# Side-chain replacements in a nanobody against a histidine kinase domain protein

The target is a signal transduction histidine kinase dimerisation/phosphoacceptor domain-containing protein from unclassified Acidobacteriota.

Target sequence: MTQHVRGDPSLDKDDQMATSTGTAEESDLIHRLKNYICIICGFCELLIAESAEDDPRRADLAEIHKAAQAAMAMMPDVANRMR

Starting nanobody, numbered sequentially along its chain: QVQLQESGGGLVQAGGSLRLSCAASGNISSMNIMGWYRQAPGKEREFVAGITRGGYPTYADSVKGRFTISRDNAKNTVYLQMNSLKPEDTAVYYCAVGKRPNIMEPEDVDYWGQGTQVTVSS

A model of the two together, with the target as the first chain:
Amino acid sequence: MTQHVRGDPSLDKDDQMATSTGTAEESDLIHRLKNYICIICGFCELLIAESAEDDPRRADLAEIHKAAQAAMAMMPDVANRMR
Amino acid sequence: QVQLQESGGGLVQAGGSLRLSCAASGNISSMNIMGWYRQAPGKEREFVAGITRGGYPTYADSVKGRFTISRDNAKNTVYLQMNSLKPEDTAVYYCAVGKRPNIMEPEDVDYWGQGTQVTVSS
């Protein structure tokens, strides 16, 4: 949905002209991606909490958690570019 | 070994707001995600929202942008702020708790509340 005016008027973009997208499917994709990232973060936290302080995998879990948080931080920019 | 008590349901006009609360007691270490399901008459229970102990929220497609889930870990309480309510939001809302931090499927829910009625009139 990249070649036409975004759908609902409720997708008002005061700071950027809509070029396309805004369909339920596109909006749902960003939202679903955020859900999966949140699930990844939740499991990282659980696994870290269950691990011993000297578990060699704690550093790897922390890196996975950090990468997931970075992906979440990108979502506003991704959503903006897909409008 | 986890007990859940919902509150905050009621009758509201379309476009209005309600805030649900669910206070939990029992084995705190087994409450890695708290959230909400709902069931309308004649329909299956459906996921609404969940939030992990660390504050990571998940939302169903139908409520994104209108509902906000939050959690107070000190009180073992989860809240659902429901704005811009629509008649299709009418349902019994159930508090749901998972030992693992994903409750987007009913089979993943470990503990259920008794439910609180939300009715949205047009």

All structures and binding effects here come from computed models of the complex, not from measurement.

## Round 1: Tyr59Gly

Tyr59Gly, in CDR2, gives a better predicted binder and becomes the baseline. Position 59 hydrogen-bonds to target His31 and Asn35 through its backbone, so these bonds survive removal of the ring. Nearby, binder Asp61 loses a hydrogen bond to target His31 and settles against target Arg32. The tyrosine appears dispensable, although the contacts do not clearly explain the gain.

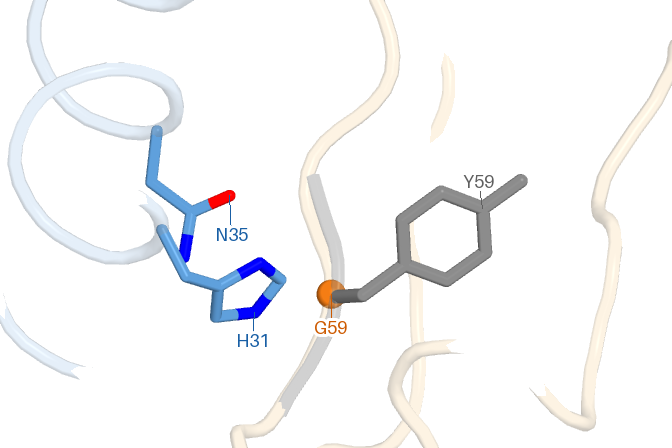
Tyr59Gly beside target His31 and Asn35, with the old binder laid onto the new pose (old side chain gray, new orange, target residues blue). Dashes in these pictures mark polar contacts in a single prediction; only those that persist from model to model count as bonds in the text.

## Round 2: Pro101Phe

In CDR3, Pro101Phe is strongly disfavored by the calculation. The proline rests against target Gly42, Phe43 and Leu46, whereas the variant has no reliable docking arrangement. A helical glycine leaves a shallow hollow that probably suits a compact proline better than a projecting aromatic ring.

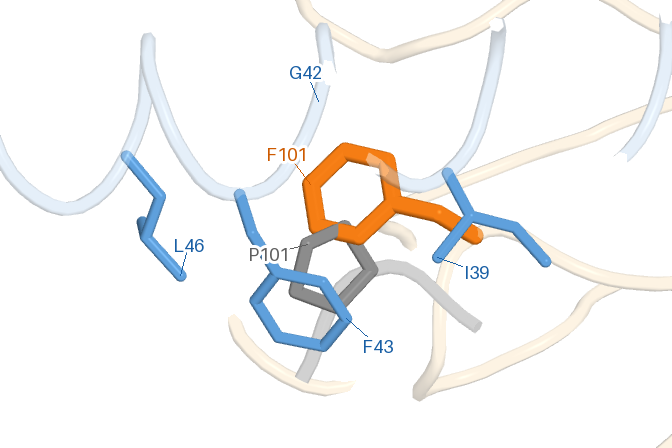
Pro101Phe with target Ile39, Gly42, Phe43 and Leu46.

## Round 3: Asn32Ile/Arg100Thr/Met104Tyr

Asn32Ile/Arg100Thr/Met104Tyr is expected to reduce affinity sharply. In the baseline, CDR1 residue Asn32 grazes target Leu46, while in CDR3 Arg100 lies against target Phe43 and Met104 against target Asn35 and Ile39. The variant cannot be placed with confidence. Losing two long, flexible side chains may spoil the fit, but the three effects cannot be separated.

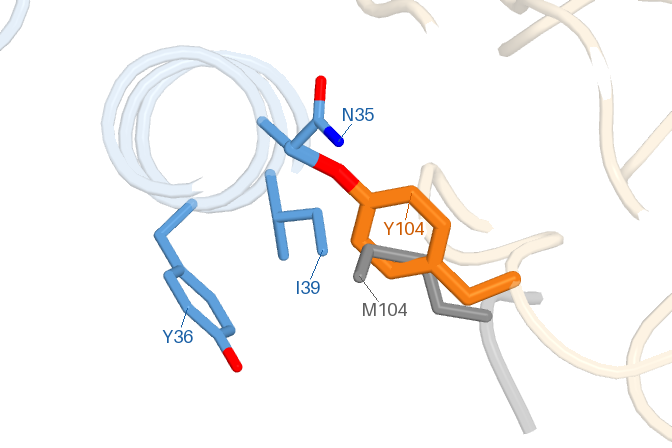
Met104Tyr with target Asn35, Tyr36 and Ile39.

## Round 4: Gly54Glu/Gly59Tyr/Pro101Phe

Gly54Glu/Gly59Tyr/Pro101Phe makes a far poorer predicted binder, with no dependable model of the complex. It reverses the first round and repeats Pro101Phe, which was damaging alone. It also puts a carboxylate where Gly54 skims target Glu45, possibly adding repulsion.

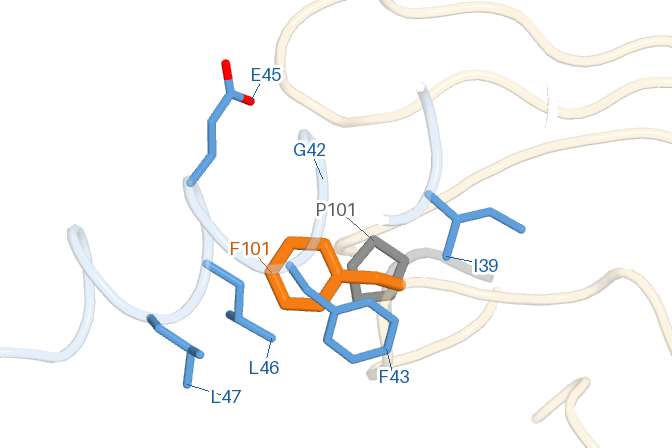
Pro101Phe laid onto the earlier pose, near target Gly42, Phe43 and Leu46.

## Round 5: Tyr56Pro

The CDR2 replacement Tyr56Pro is computed to be highly unfavorable. Tyr56 lies against target Cys38, Cys41, Glu45 and His65, and hydrogen-bonds to His65 and Gln69. Proline offers neither a broad aromatic face nor a hydroxyl, and it constrains the backbone, which plausibly explains why no convincing binding mode emerges.

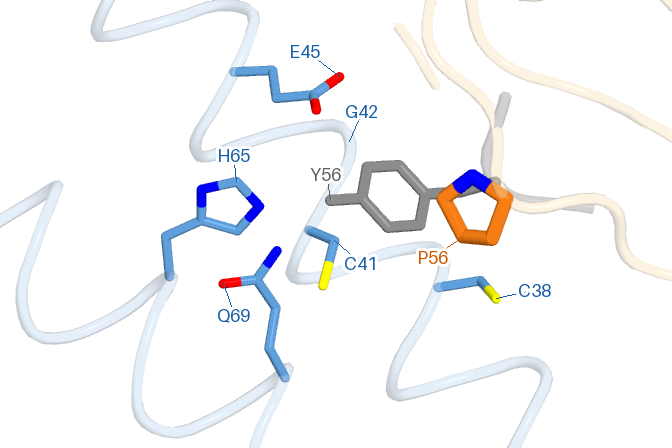
Tyr56Pro laid onto the earlier pose, among target Cys38, Cys41, Glu45, His65 and Gln69.

## Round 6: Thr52His/Tyr56Arg/Gly59Asn

The calculation heavily disfavors Thr52His/Tyr56Arg/Gly59Asn, and the nanobody docks differently. Where Thr52 only brushes target Gly42 and Glu45, His52 hydrogen-bonds to Glu45 and contacts target Leu46. Arg56 forms a salt bridge with the same glutamate but gives up the tyrosine's other partners, and position 59 loses its hold on target His31 and Asn35. An attractive new charge pair apparently cannot make up for these losses.

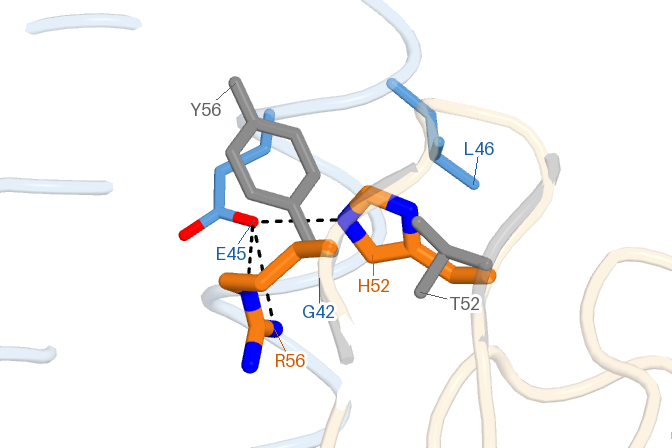
Tyr56Arg and Thr52His near target Gly42, Glu45 and Leu46, with the old binder laid onto the new pose.

## Round 7: Ile33Val/Gly59Thr/Asp108Glu

Ile33Val/Gly59Thr/Asp108Glu is expected to enhance affinity, and all three replacements enter the baseline. Thr59 keeps the backbone bonds to target His31 and Asn35 and adds a side-chain hydrogen bond to His31. Binder positions 33 (CDR1) and 108 (CDR3) have no persistent target contact before or after.

Elsewhere, binder Lys99 gains packing against target Leu46 and a salt bridge with target Glu50, while binder Asn102 shifts from target Ile39 to Phe43. Binder Asp61 no longer sits against the like-charged target Asp28. The added hydroxyl and better charge pairing may both help, but no single replacement can take the credit.

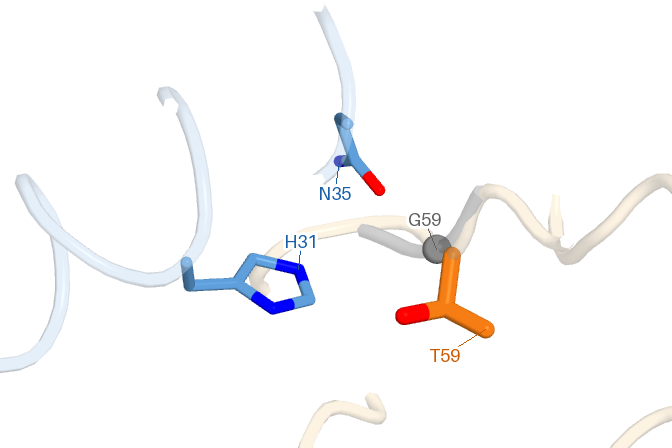
Gly59Thr with target His31 and Asn35.

## Round 8: Gly54Val

With Gly54Val in CDR2, the nanobody is a poorer predicted binder. Valine keeps the backbone hydrogen bond to target Glu45 and adds packing against it, but binder Tyr56 loses its own contact with that glutamate. The branched side chain may crowd the tyrosine or strain a turn suited to glycine.

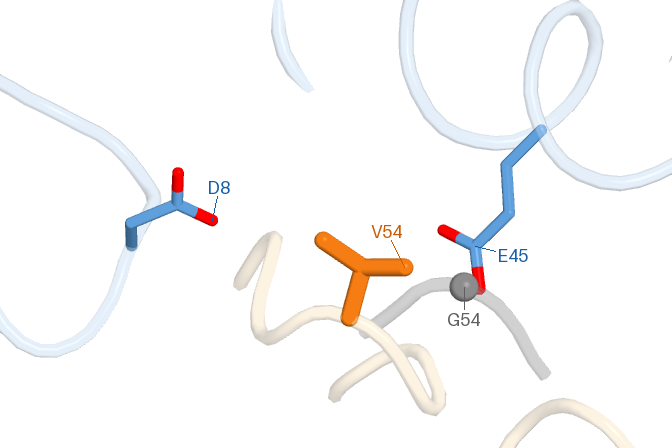
Gly54Val with target Asp8 and Glu45.

## Round 9: Thr52Ser/Arg53Lys/Thr59Asn

Thr52Ser/Arg53Lys/Thr59Asn, all in CDR2, is computed to be unfavorable. Ser52 lacks the threonine's hydrogen bond to target Glu45, and Lys53 loses the arginine's faint contact there. Asn59 retains the backbone bonds but not the side-chain bond to target His31.

Binder Lys99 also leaves target Leu46 and Glu50, and binder Tyr56 stops packing against target His65. New packing by binder Pro101 and Asn102 seems not to compensate. Even conservative replacements can together unsettle a polar network.

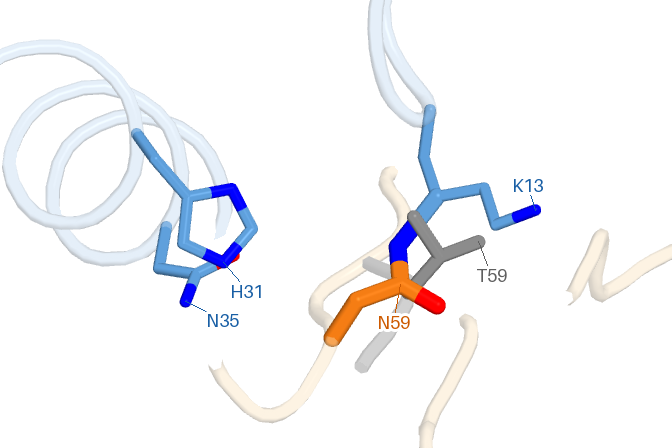
Thr59Asn with target Lys13, His31 and Asn35.

## Round 10: Pro57Leu

Pro57Leu is expected to reduce affinity greatly. Both side chains only graze target Asn35 and Cys38, so direct contacts do not explain the drop. Binder Gly54, however, loses its backbone bond to target Glu45, suggesting that the rigid proline holds CDR2 in shape.

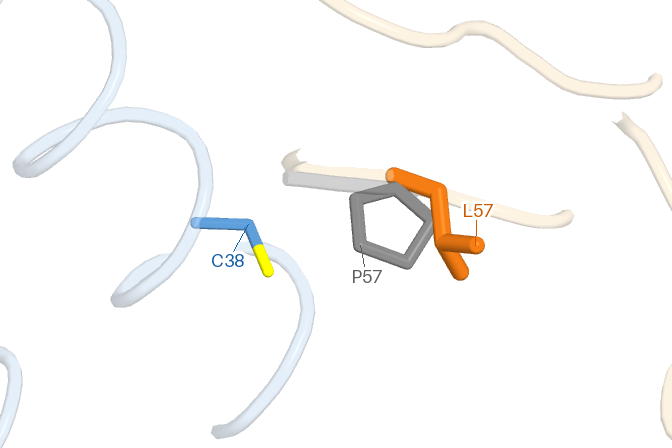
Pro57Leu beside target Cys38.

## Round 11: Tyr56Lys/Pro57Leu/Pro101Tyr

A much poorer predicted binder results from Tyr56Lys/Pro57Leu/Pro101Tyr, and its placement on the target is uncertain. Lysine removes the ring that covers target Cys38 and Cys41, while tyrosine adds bulk where Pro101 meets target Gly42 and Phe43. Either could compound the cost already seen for Pro57Leu.

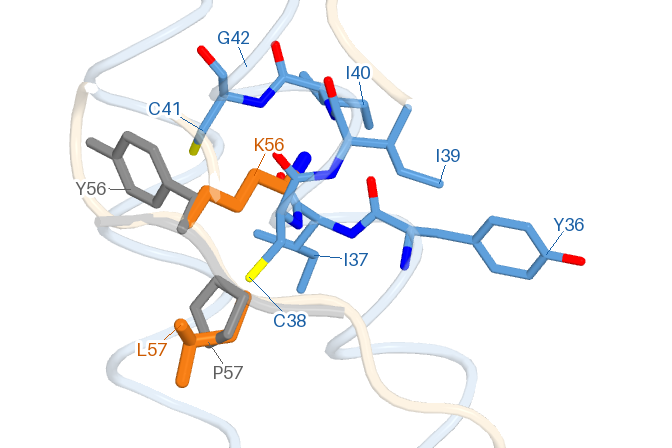
Tyr56Lys and Pro57Leu laid onto the earlier pose, along target Tyr36 through Gly42.

## Round 12: Gly54Tyr/Tyr56Phe/Pro57Val

Gly54Tyr/Tyr56Phe/Pro57Val is strongly disfavored by the calculation and yields no trustworthy complex. Phe56 keeps the ring but lacks the hydroxyl for bonding to target His65 and Gln69. This does not prove the hydroxyl essential, because the binder also loses Gly54, which bonds to target Glu45, and Pro57, and both positions are sensitive when changed alone.

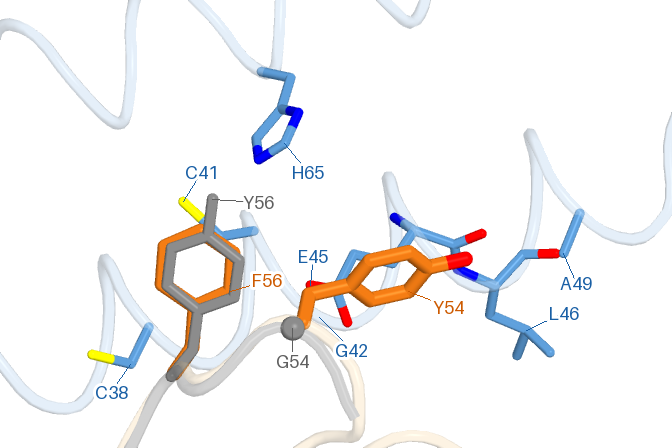
Tyr56Phe and Gly54Tyr laid onto the earlier pose, near target Cys38, Cys41, Glu45 and His65.

## Round 13: Thr52Asn

Thr52Asn is computed to be unfavorable. The threonine's hydrogen bond to target Glu45 gives way to glancing contacts with target Cys38 and Gly42. Binder Gly54 also loses its bond to Glu45, although binder Tyr56 gains one, and packing shifts around Tyr56 and CDR3. As serine also misses the bond in round 9, threonine's particular shape probably matters beyond its polarity.

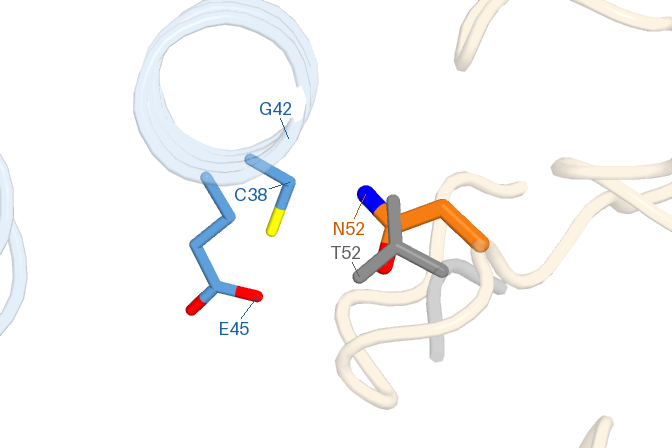
Thr52Asn with target Cys38, Gly42 and Glu45.

## Round 14: Asn32Trp/Gly55Val/Met104Arg

Asn32Trp/Gly55Val/Met104Arg gives a far poorer predicted binder. Trp32 spreads over target Glu45, Leu46 and Ala49, well beyond the asparagine's reach. Arg104 keeps the methionine's contact with target Ile39 and adds target Tyr36, while position 55 stays out of contact.

Binder Arg100 and Pro101 now meet target Leu46, but binder Lys99 loses both that residue and its salt bridge with target Glu50. Binder Tyr56 no longer packs against target His65. The added bulk may displace more useful interactions, or Val55 may distort CDR2.

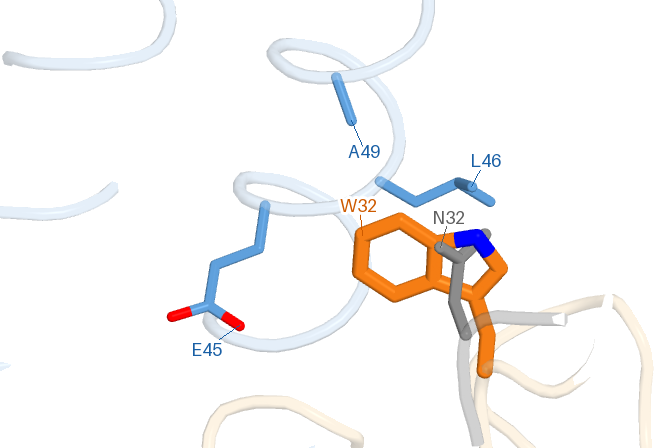
Asn32Trp with target Glu45, Leu46 and Ala49.

## Round 15: Thr58Leu

The calculation disfavors Thr58Leu in CDR2. Leucine keeps the threonine's packing against target Asn35 and Ile39 and also reaches target Cys38, but binder Met104 loses contact with Ile39. The larger side chain may be competing with CDR3 for the same surface.

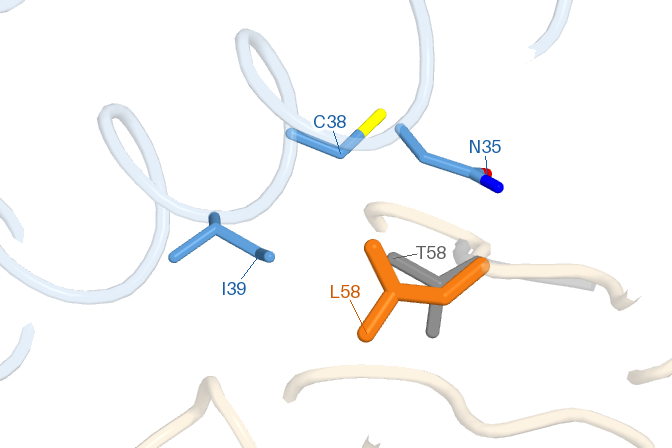
Thr58Leu with target Asn35, Cys38 and Ile39.

## Round 16: Asn32Glu

Asn32Glu leaves predicted binding essentially unchanged and is not carried forward. A light touch on target Leu46 is exchanged for a negative charge near target Glu45. Any repulsion seems to cost little, perhaps because this CDR1 position lies at the edge of the interface.

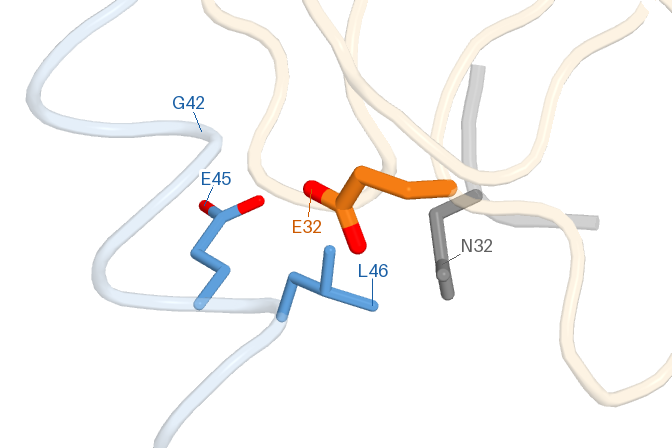
Asn32Glu with target Gly42, Glu45 and Leu46.

## The resulting design

The best design is the baseline from round 7, which differs from the start by Ile33Val/Tyr59Thr/Asp108Glu. It is a far better predicted binder than the starting nanobody, though its interface is modelled with only moderate confidence.

Final sequence: QVQLQESGGGLVQAGGSLRLSCAASGNISSMNVMGWYRQAPGKEREFVAGITRGGYPTTADSVKGRFTISRDNAKNTVYLQMNSLKPEDTAVYYCAVGKRPNIMEPEEVDYWGQGTQVTVSS

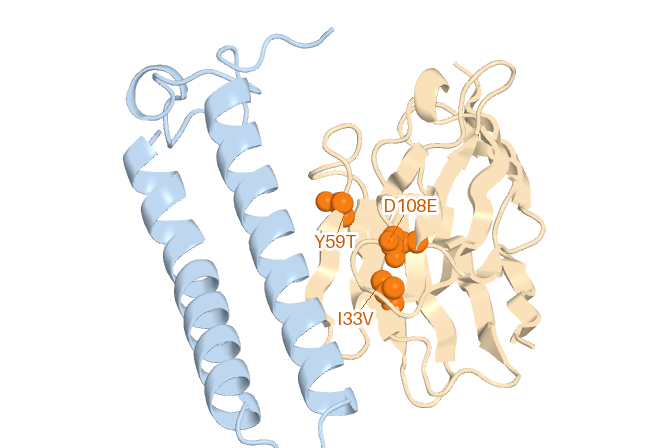
The whole final complex, with the target pale blue, the binder pale orange and the side chains that differ from the start as orange spheres.

## What this target wants from a binder

The predictions favor a CDR2 built around Tyr56, with its ring against target Cys38 and Cys41 and its hydroxyl available to target His65 and Gln69. Short hydroxyl-bearing side chains suit the nearby binder positions: Thr52 bonds to target Glu45, Thr58 fits against target Asn35 and Ile39, and Thr59 bonds to target His31. Binder Gly54 and Pro57 appear to preserve the loop's shape.

In CDR3, the models favor compact Pro101 over target Gly42 and Phe43. The best design also covers Phe43 with binder Arg100 and Asn102, and target Ile39 with the flexible, nonpolar binder Met104. Complementary charges flank this patch, pairing binder Asp61, Lys64 and Lys99 with target Arg32, Asp28 and Glu50, respectively.

The calculations argue against replacing binder Tyr56 or Pro57, placing an aromatic ring at 101, or enlarging 54 or 58. Extra contact is not predicted to help when it comes at the expense of existing packing and hydrogen bonds.